Substitutions in a minibinder against a RidA family protein

The target was a RidA family protein from Deminuibacter soli.

Target sequence: MVYQVENGKITEYWVQTDRLGLEEQLKHNQQAAAVKTGGKAPYTAAVAANGLLYVSGQIGTDAGGNLVNTSFEVEAQQVMQNLGNVLQTHGLAYNNLVNVTIYLTSMQQYAAINEVYSRYFTGAFPARVCIAVQELPKQARVEIAAVAALQAVK

Starting binder sequence: SRRIRIYIENESPFNIDEFSEFAEREILELAEELGEDVDIVLIVTIYGDFMNVTIIVNGQSFLFSFKVSSEESLIRKLREAVEEVRRRLRAQ

Predicted structure:
Amino acid sequence: MVYQVENGKITEYWVQTDRLGLEEQLKHNQQAAAVKTGGKAPYTAAVAANGLLYVSGQIGTDAGGNLVNTSFEVEAQQVMQNLGNVLQTHGLAYNNLVNVTIYLTSMQQYAAINEVYSRYFTGAFPARVCIAVQELPKQARVEIAAVAALQAVK
Amino acid sequence: SRRIRIYIENESPFNIDEFSEFAEREILELAEELGEDVDIVLIVTIYGDFMNVTIIVNGQSFLFSFKVSSEESLIRKLREAVEEVRRRLRAQ
Repeated sequence: MVYQVENGKITEYWVQTDRLGLEEQLKHNQQAAAVKTGGKAPYTAAVAANGLLYVSGQIGTDAGGNLVNTSFEVEAQQVMQNLGNVLQTHGLAYNNLVNVTIYLTSMQQYAAINEVYSRYFTGAFPARVCIAVQELPKQARVEIAAVAALQAVK
Repeated sequence: SRRIRIYIENESPFNIDEFSEFAEREILELAEELGEDVDIVLIVTIYGDFMNVTIIVNGQSFLFSFKVSSEESLIRKLREAVEEVRRRLRAQ
């Protein structure tokens, strides 16, 4: 549901409820605990260099490492939240992003990822590529890697 | 000018009608407190026993994750998030 109110009080209002799809009983016993290699993960969540922050690919896992995947939209919002948490740890926000790579497991989700993704930006969008790949970790449907500027972009 | 966007994705068995009305009132109130040139987006995911909240005010992001146990707890936790946003904005 989208509202626009005269006199500048509400420009846009959107509420989505997804109780359909029988997914409310997410009986999925997904996910093995992440497997560690030699006591260290072979990657860093983010690396700063040359005025940029390079953010490792994020998938839609919750704090317990479980994939949040009842619907594509909920999974995509979890990915964006996880990206935002990494940015916030470095004092940054979504509007600091300058380059975004979106990996999907099907281009059938292209309209859905665009709709969710766009929610997080208030100004100009970063440069972006979106491609389909054969599979992603934990059977995720979306993964996002990004580069942010350490100085405000907008 | 004011731009306000609210997105709520609910994958829980909770009824969110009251929560959604509360969220609208809270964000409108926040916008009025911030003045004439404000862009606010509220993005909520409710999944299982958890609620993720993202509030973006003029490009500044505030992210929260809560454990929730009832429809009343959704409202209480969103109020906590908005109050924290107020506190952080006033500290600037």

All structures and outcomes below were predicted computationally, and none was tested by experiment.

(1) The first mutant changed binder glutamate 24 to valine, isoleucine 43 to proline and phenylalanine 62 to tyrosine. The verdict was a predicted loss against the starting design, which remained the incumbent. In strand 2, Ile43 had rested against target Gln77, Arg119 and Tyr120, whereas proline reached only Tyr120 and probably suited the strand poorly. Helical Val24 gained contact with target Tyr3, and position 62 still only grazed target Gln88.

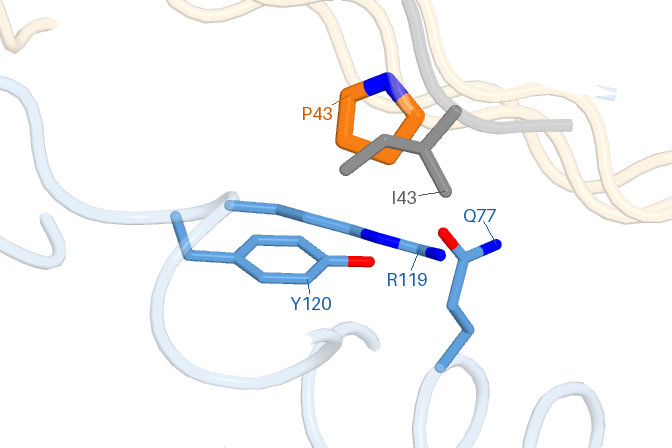
Isoleucine 43 to proline, with the old side chain in gray, the new in orange and target Gln77, Arg119 and Tyr120 in blue. In every panel, a dashed line is a polar contact in that particular model; the text follows the consensus of the predictions, so the two can differ.

(2) Introducing aspartate 39 to serine and threonine 45 to tyrosine, both in strand 2, left predicted affinity about the same, and neither was kept. The larger Tyr45 lay against target Val74, Gln77 and Gln78, exchanging threonine's hydrogen bond to Gln77 for bonds to Gln78. The binder shifted, other contacts with Gln77 disappeared, and Ser39 largely withdrew from target Thr122. Gains and losses apparently cancelled.

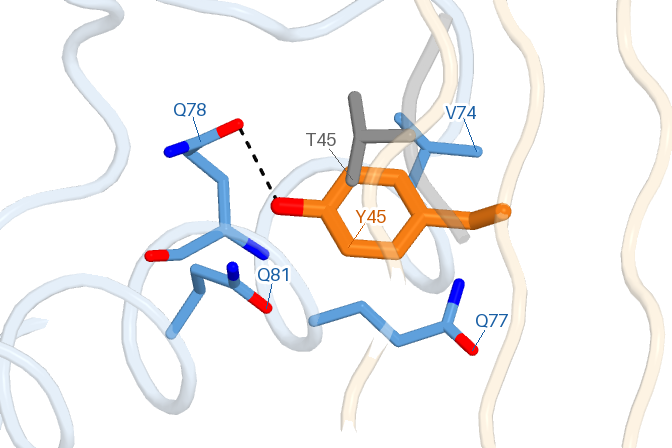
Threonine 45 to tyrosine, with target Val74, Gln77, Gln78 and Gln81.

(3) The effect of arginine 3 to asparagine, aspartate 39 to asparagine and leucine 63 to glycine was a large reduction in predicted binding. Leu63, in strand 4, had covered target Gln81, Gly84, Asn85 and Gln88, with a backbone hydrogen bond to Gln88. Glycine, lacking a side chain, left this helical surface almost bare, the likeliest cause. Asn3 and Asn39 made only marginal contacts, and the shifted binder lost interactions with target Gln77.

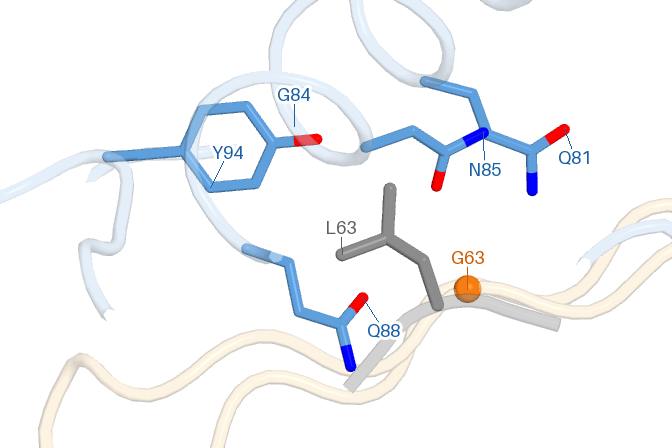
Leucine 63 to glycine, with target Gln81, Gly84, Asn85, Gln88 and Tyr94.

(4) Binding was evaluated for arginine 5 to tyrosine and glutamate 9 to aspartate, both in strand 1, which together hurt it greatly in the prediction. Arg5 had donated hydrogen bonds to the backbone of target Arg119 and Phe121, while tyrosine found no stable contact. Asp9 kept the salt bridge to target Arg119 and bonded to Gln77, but lay near the like-charged Glu73. Either the lost anchor or charge repulsion could have contributed.

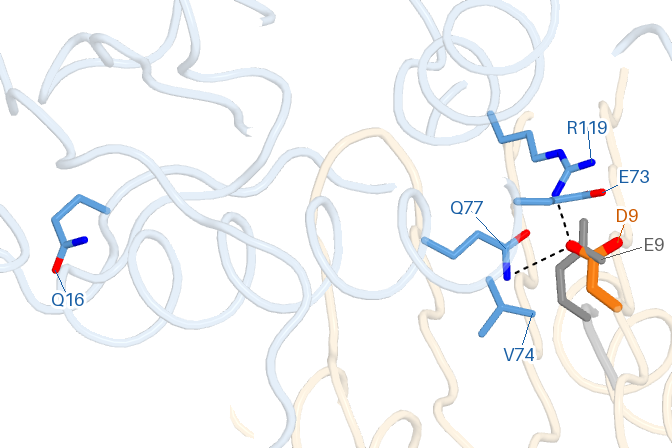
Glutamate 9 to aspartate, with target Gln16, Glu73, Val74, Gln77 and Arg119.

(5) Changing serine 61 to proline and leucine 63 to asparagine in strand 4 gave the target a far looser predicted partner. Pro61 retained contact with target Tyr94 and added Ala93 and a backbone bond to Gln88. Asn63 hydrogen-bonded to target Gln81 and Asn85 but no longer covered Gly84 or Gln88. Polar bonds seemingly could not replace leucine's nonpolar bulk, although proline may also have strained the strand.

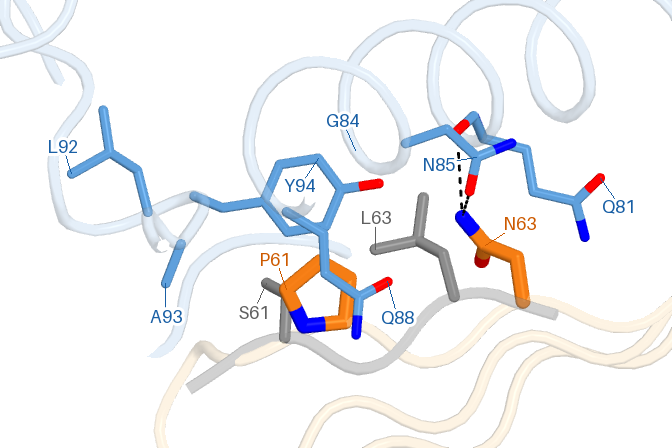
Leucine 63 to asparagine and serine 61 to proline, with target Gln81, Gly84, Asn85, Gln88, Leu92, Ala93 and Tyr94.

(6) The sequence containing glutamate 9 to proline and threonine 54 to valine was predicted to bind more tightly and became the incumbent. Pro9 gave up the salt bridge to target Arg119. Val54, in strand 3, lost a hydrogen bond to target Gln81 but stayed against Tyr120. Lost contacts did not explain the gain; removing an acid near target Glu73, or placing a nonpolar group against the Tyr120 ring, may have helped.

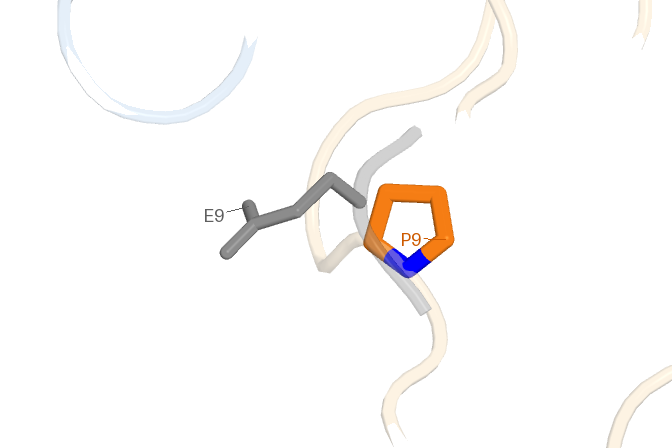
Glutamate 9 to proline, with the old binder superposed on the new pose and no target residue near enough to draw.

(7) The next mutant combined isoleucine 56 to alanine, glutamate 80 to arginine and arginine 88 to phenylalanine. The verdict was a large predicted loss, and the binder could not be placed reliably on the target. Ile56, in strand 3, had contacted target Tyr94 and Tyr120, so truncation plausibly left a hydrophobic gap. The other two positions, in helix 2, had made little or no target contact.

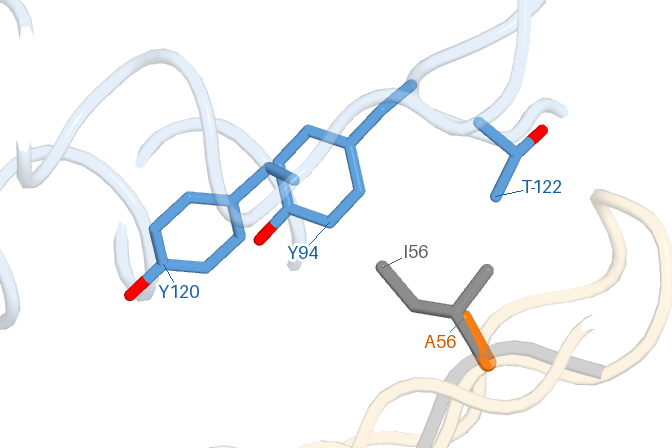
Isoleucine 56 to alanine, superposed on the earlier pose, with target Tyr94, Tyr120 and Thr122.

(8) Introducing aspartate 39 to asparagine and arginine 88 to serine left predicted affinity essentially unchanged, and the incumbent stood. Asn39 lay against target Thr122 as aspartate had, and Ser88 gave up only a glancing contact with target Tyr13. Neither charge appeared necessary, which also made Asn39 an unlikely cause of the loss in mutant 3.

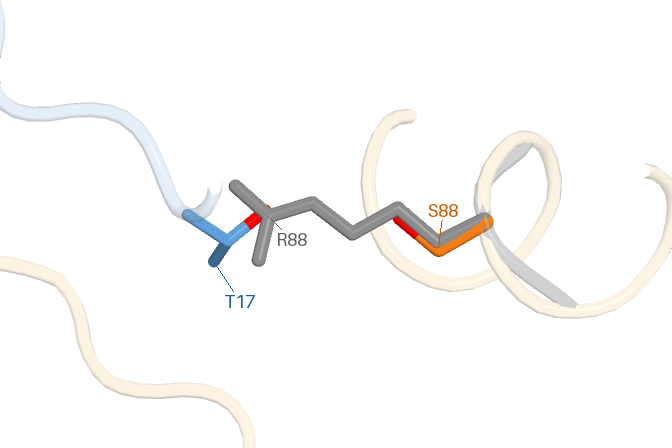
Arginine 88 to serine, with the old binder superposed on the new pose and target Thr17 drawn.

(9) With arginine 5 to glutamine, isoleucine 43 to arginine and phenylalanine 64 to leucine, predicted engagement fell far below the incumbent's, and no dependable binding position emerged. Glutamine may have been too short for Arg5's bonds to the target backbone. Arg43 would have put a positive charge where isoleucine had met target Arg119 and Tyr120. Phe64 had only brushed target Gln81.

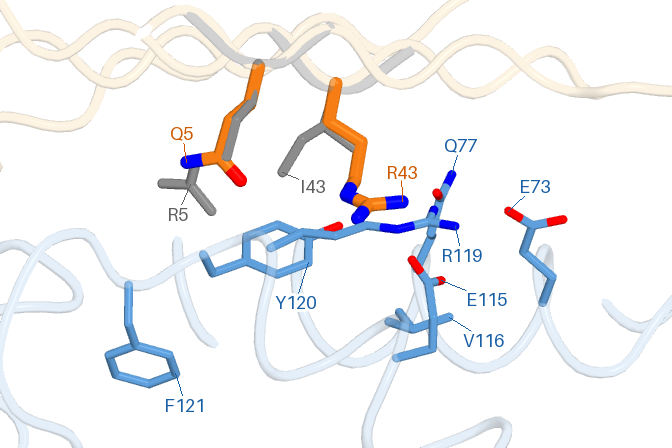
Isoleucine 43 to arginine and arginine 5 to glutamine, superposed on the earlier pose, with target Glu73, Gln77, Glu115, Val116, Arg119, Tyr120 and Phe121.

(10) Binding was modelled for isoleucine 43 to methionine and phenylalanine 64 to asparagine, which hurt it severely. Met43 still met target Arg119 and Tyr120, and position 64, in strand 4, remained marginal to Gln81, so the contacts offered no explanation. The binder's own sheet may have depended on the branched isoleucine or the aromatic phenylalanine.

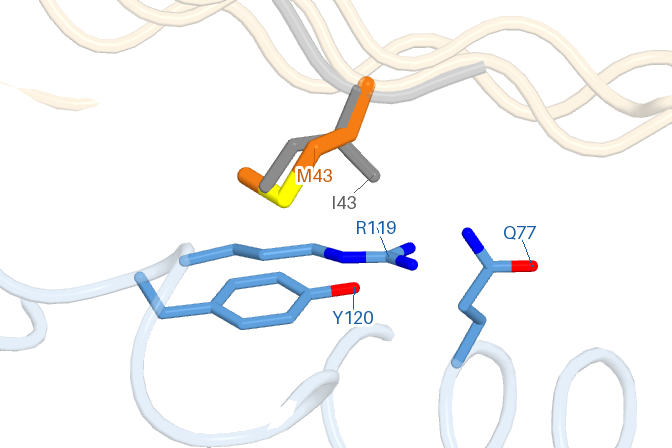
Isoleucine 43 to methionine, with target Gln77, Arg119 and Tyr120.

(11) Changing phenylalanine 66 to leucine and lysine 77 to glutamate gave the target a partner of similar predicted affinity, and neither was retained. These binder positions, in strand 4 and helix 2, made no lasting target contact before or after, which probably explained why even a charge reversal was tolerated.

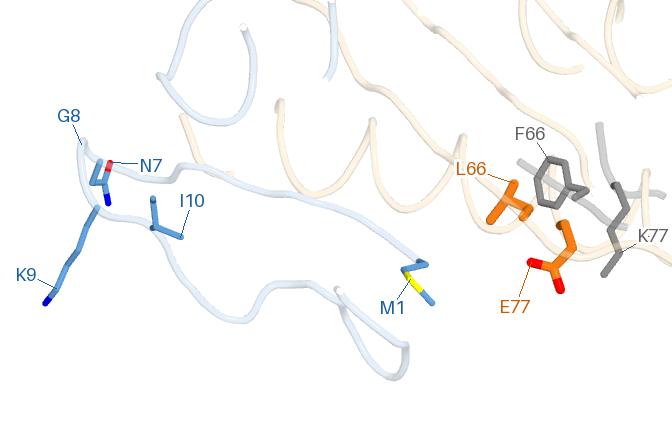
Phenylalanine 66 to leucine and lysine 77 to glutamate, with target Met1, Asn7, Gly8, Lys9 and Ile10.

(12) The sequence containing arginine 5 to lysine and asparagine 52 to tyrosine was predicted to bind more loosely. Lysine kept the charge but lost the bonds to the backbone of target Arg119 and Phe121, suggesting that arginine's reach and multiple donors mattered. In strand 3, Tyr52 lay against target Gln78 and Gln81 without asparagine's hydrogen bond to Gln78.

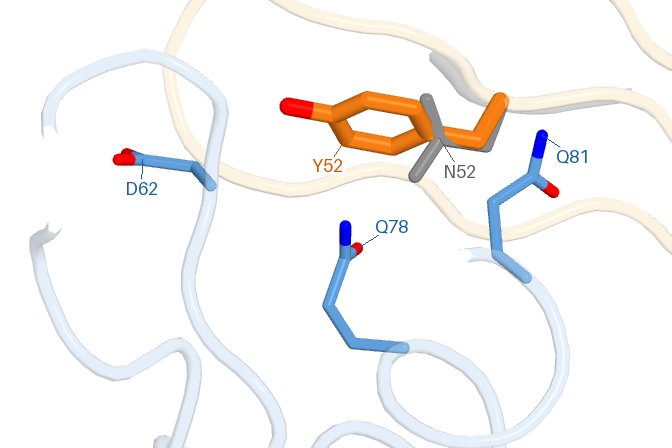
Asparagine 52 to tyrosine, with target Asp62, Gln78 and Gln81.

(13) Arginine 3 to glycine, valine 41 to lysine and glutamate 80 to alanine were assessed together. The predicted verdict was neutral, and the incumbent stood. Gly3 lost a hydrogen bond to the backbone of target Thr122, while Lys41, in strand 2, gained one to that of Phe121 and leaned on Arg119. Position 80 stayed out of contact. One bond may have offset the other, though the binder also docked differently.

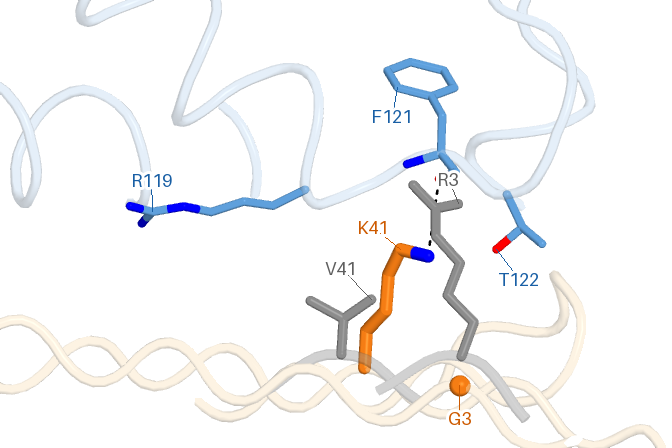
Valine 41 to lysine and arginine 3 to glycine, with target Arg119, Phe121 and Thr122.

(14) Introducing isoleucine 4 to valine and phenylalanine 50 to serine increased predicted affinity, and both were carried forward. Neither position, in strands 1 and 3, contacted the target consistently before or after. The binder shifted and its Ile43 regained contact with target Gln77, so the benefit was probably indirect.

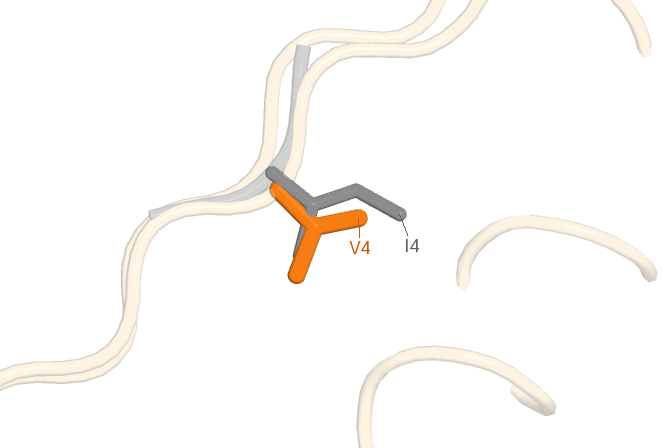
Isoleucine 4 to valine, with the old binder superposed on the new pose and no target residue within drawing range.

(15) The effect of proline 9 to serine, glutamine 60 to glutamate and serine 65 to aspartate was improved predicted engagement, and this mutant became the incumbent. Pro9 had by then rested on target Glu73 and Val74; the small, neutral serine instead hydrogen-bonded to Glu73 and Gln77. In strand 4, Asp65 accepted bonds from the amides of target Gln81 and Asn85, where serine had scarcely reached, while Glu60 only grazed Ala93. Binder Glu11 also engaged target Thr70, Ser71 and Val74. These additions plausibly outweighed a lost backbone bond to Gln77.

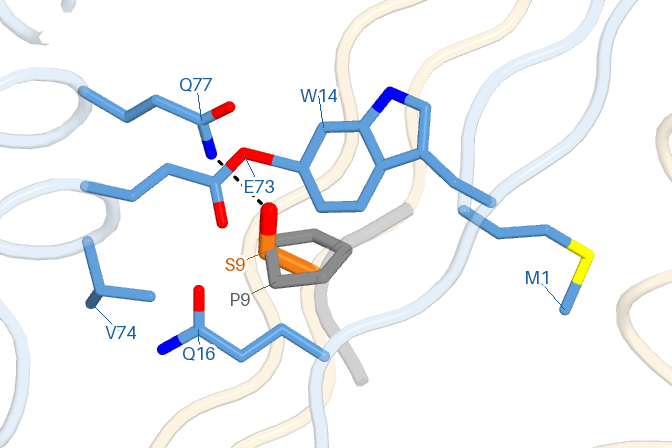
Proline 9 to serine, with the old binder superposed on the new pose and target Met1, Trp14, Gln16, Glu73, Val74 and Gln77 drawn.

(16) Binding was computed for arginine 5 to threonine and serine 9 to histidine, which hurt it greatly. The short Thr5 lost the bonds to the backbone of target Arg119 and Phe121. The bulkier His9 bonded to target Glu73 but no longer to Gln77. As the binder shifted, its Ile56 left target Tyr94 and its Asp65 released Asn85. The loss could not be assigned to one substitution.

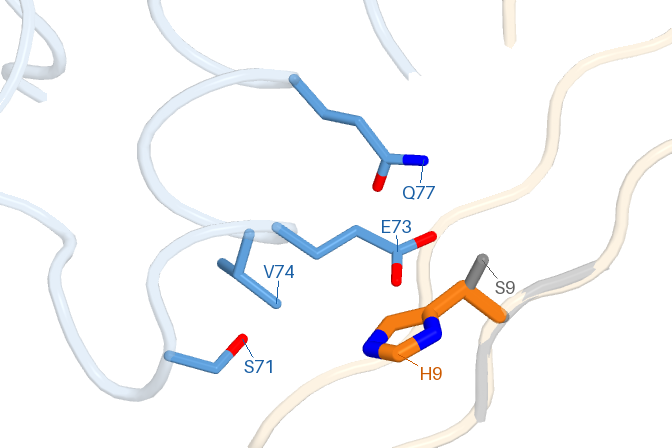
Serine 9 to histidine, with the old binder superposed on the new pose and target Ser71, Glu73, Val74 and Gln77 drawn.

(17) Changing isoleucine 6 to lysine and threonine 45 to alanine gave the target a looser predicted partner. Strand 1 lost the backbone pairing between position 6 and target Tyr3. Ala45 lacked both the hydroxyl that had bonded to target Gln77 and the bulk that had met Val74. Binder Leu63 also slipped off target Gln88, and new contacts with Thr122 apparently did not compensate.

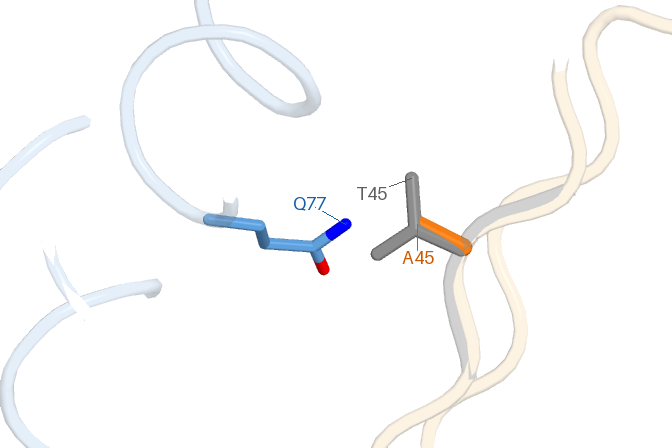
Threonine 45 to alanine, with the old binder superposed on the new pose and target Gln77 drawn.

The best design was mutant 15, with a confidently modelled interface and far better predicted binding than the starting binder. It differed from the start at Val4, Ser9, Ser50, Val54, Glu60 and Asp65.

Final binder sequence: SRRVRIYISNESPFNIDEFSEFAEREILELAEELGEDVDIVLIVTIYGDSMNVVIIVNGESFLFDFKVSSEESLIRKLREAVEEVRRRLRAQ

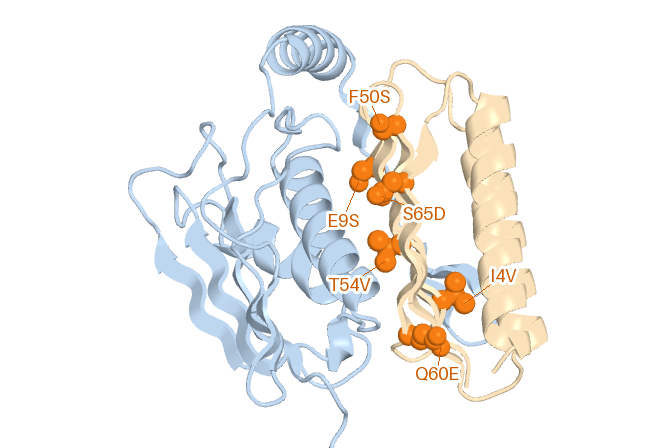
The final complex, with the target in pale blue, the binder in pale orange and side chains differing from the start as orange spheres.

The predictions favored a binder sheet lying across the target's helices, with the backbone of binder Val4 and Ile6 paired to target Val5 and Tyr3. Because substitutions always came in groups, individual preferences remained inferences. Nonpolar contact came from binder Ile43 against target Arg119 and Tyr120, Val54 and Ile56 around Tyr120 and Tyr94, and Leu63 across Gln81 to Gln88. Around these, the predictions favored arginine at binder position 5 for the backbone of target Arg119 and Phe121, a small neutral residue at 9 beside Glu73, and hydrogen-bonding groups at 11 for Thr70 and Ser71, at 45 for Gln77, at 52 for Gln78, and at 65 for Gln81 and Asn85. They argued against replacing binder Arg5, even with lysine, exchanging Ile43 or Phe64, shrinking Thr45, Ile56 or Leu63, making position 63 polar, or bringing an acid close to target Glu73.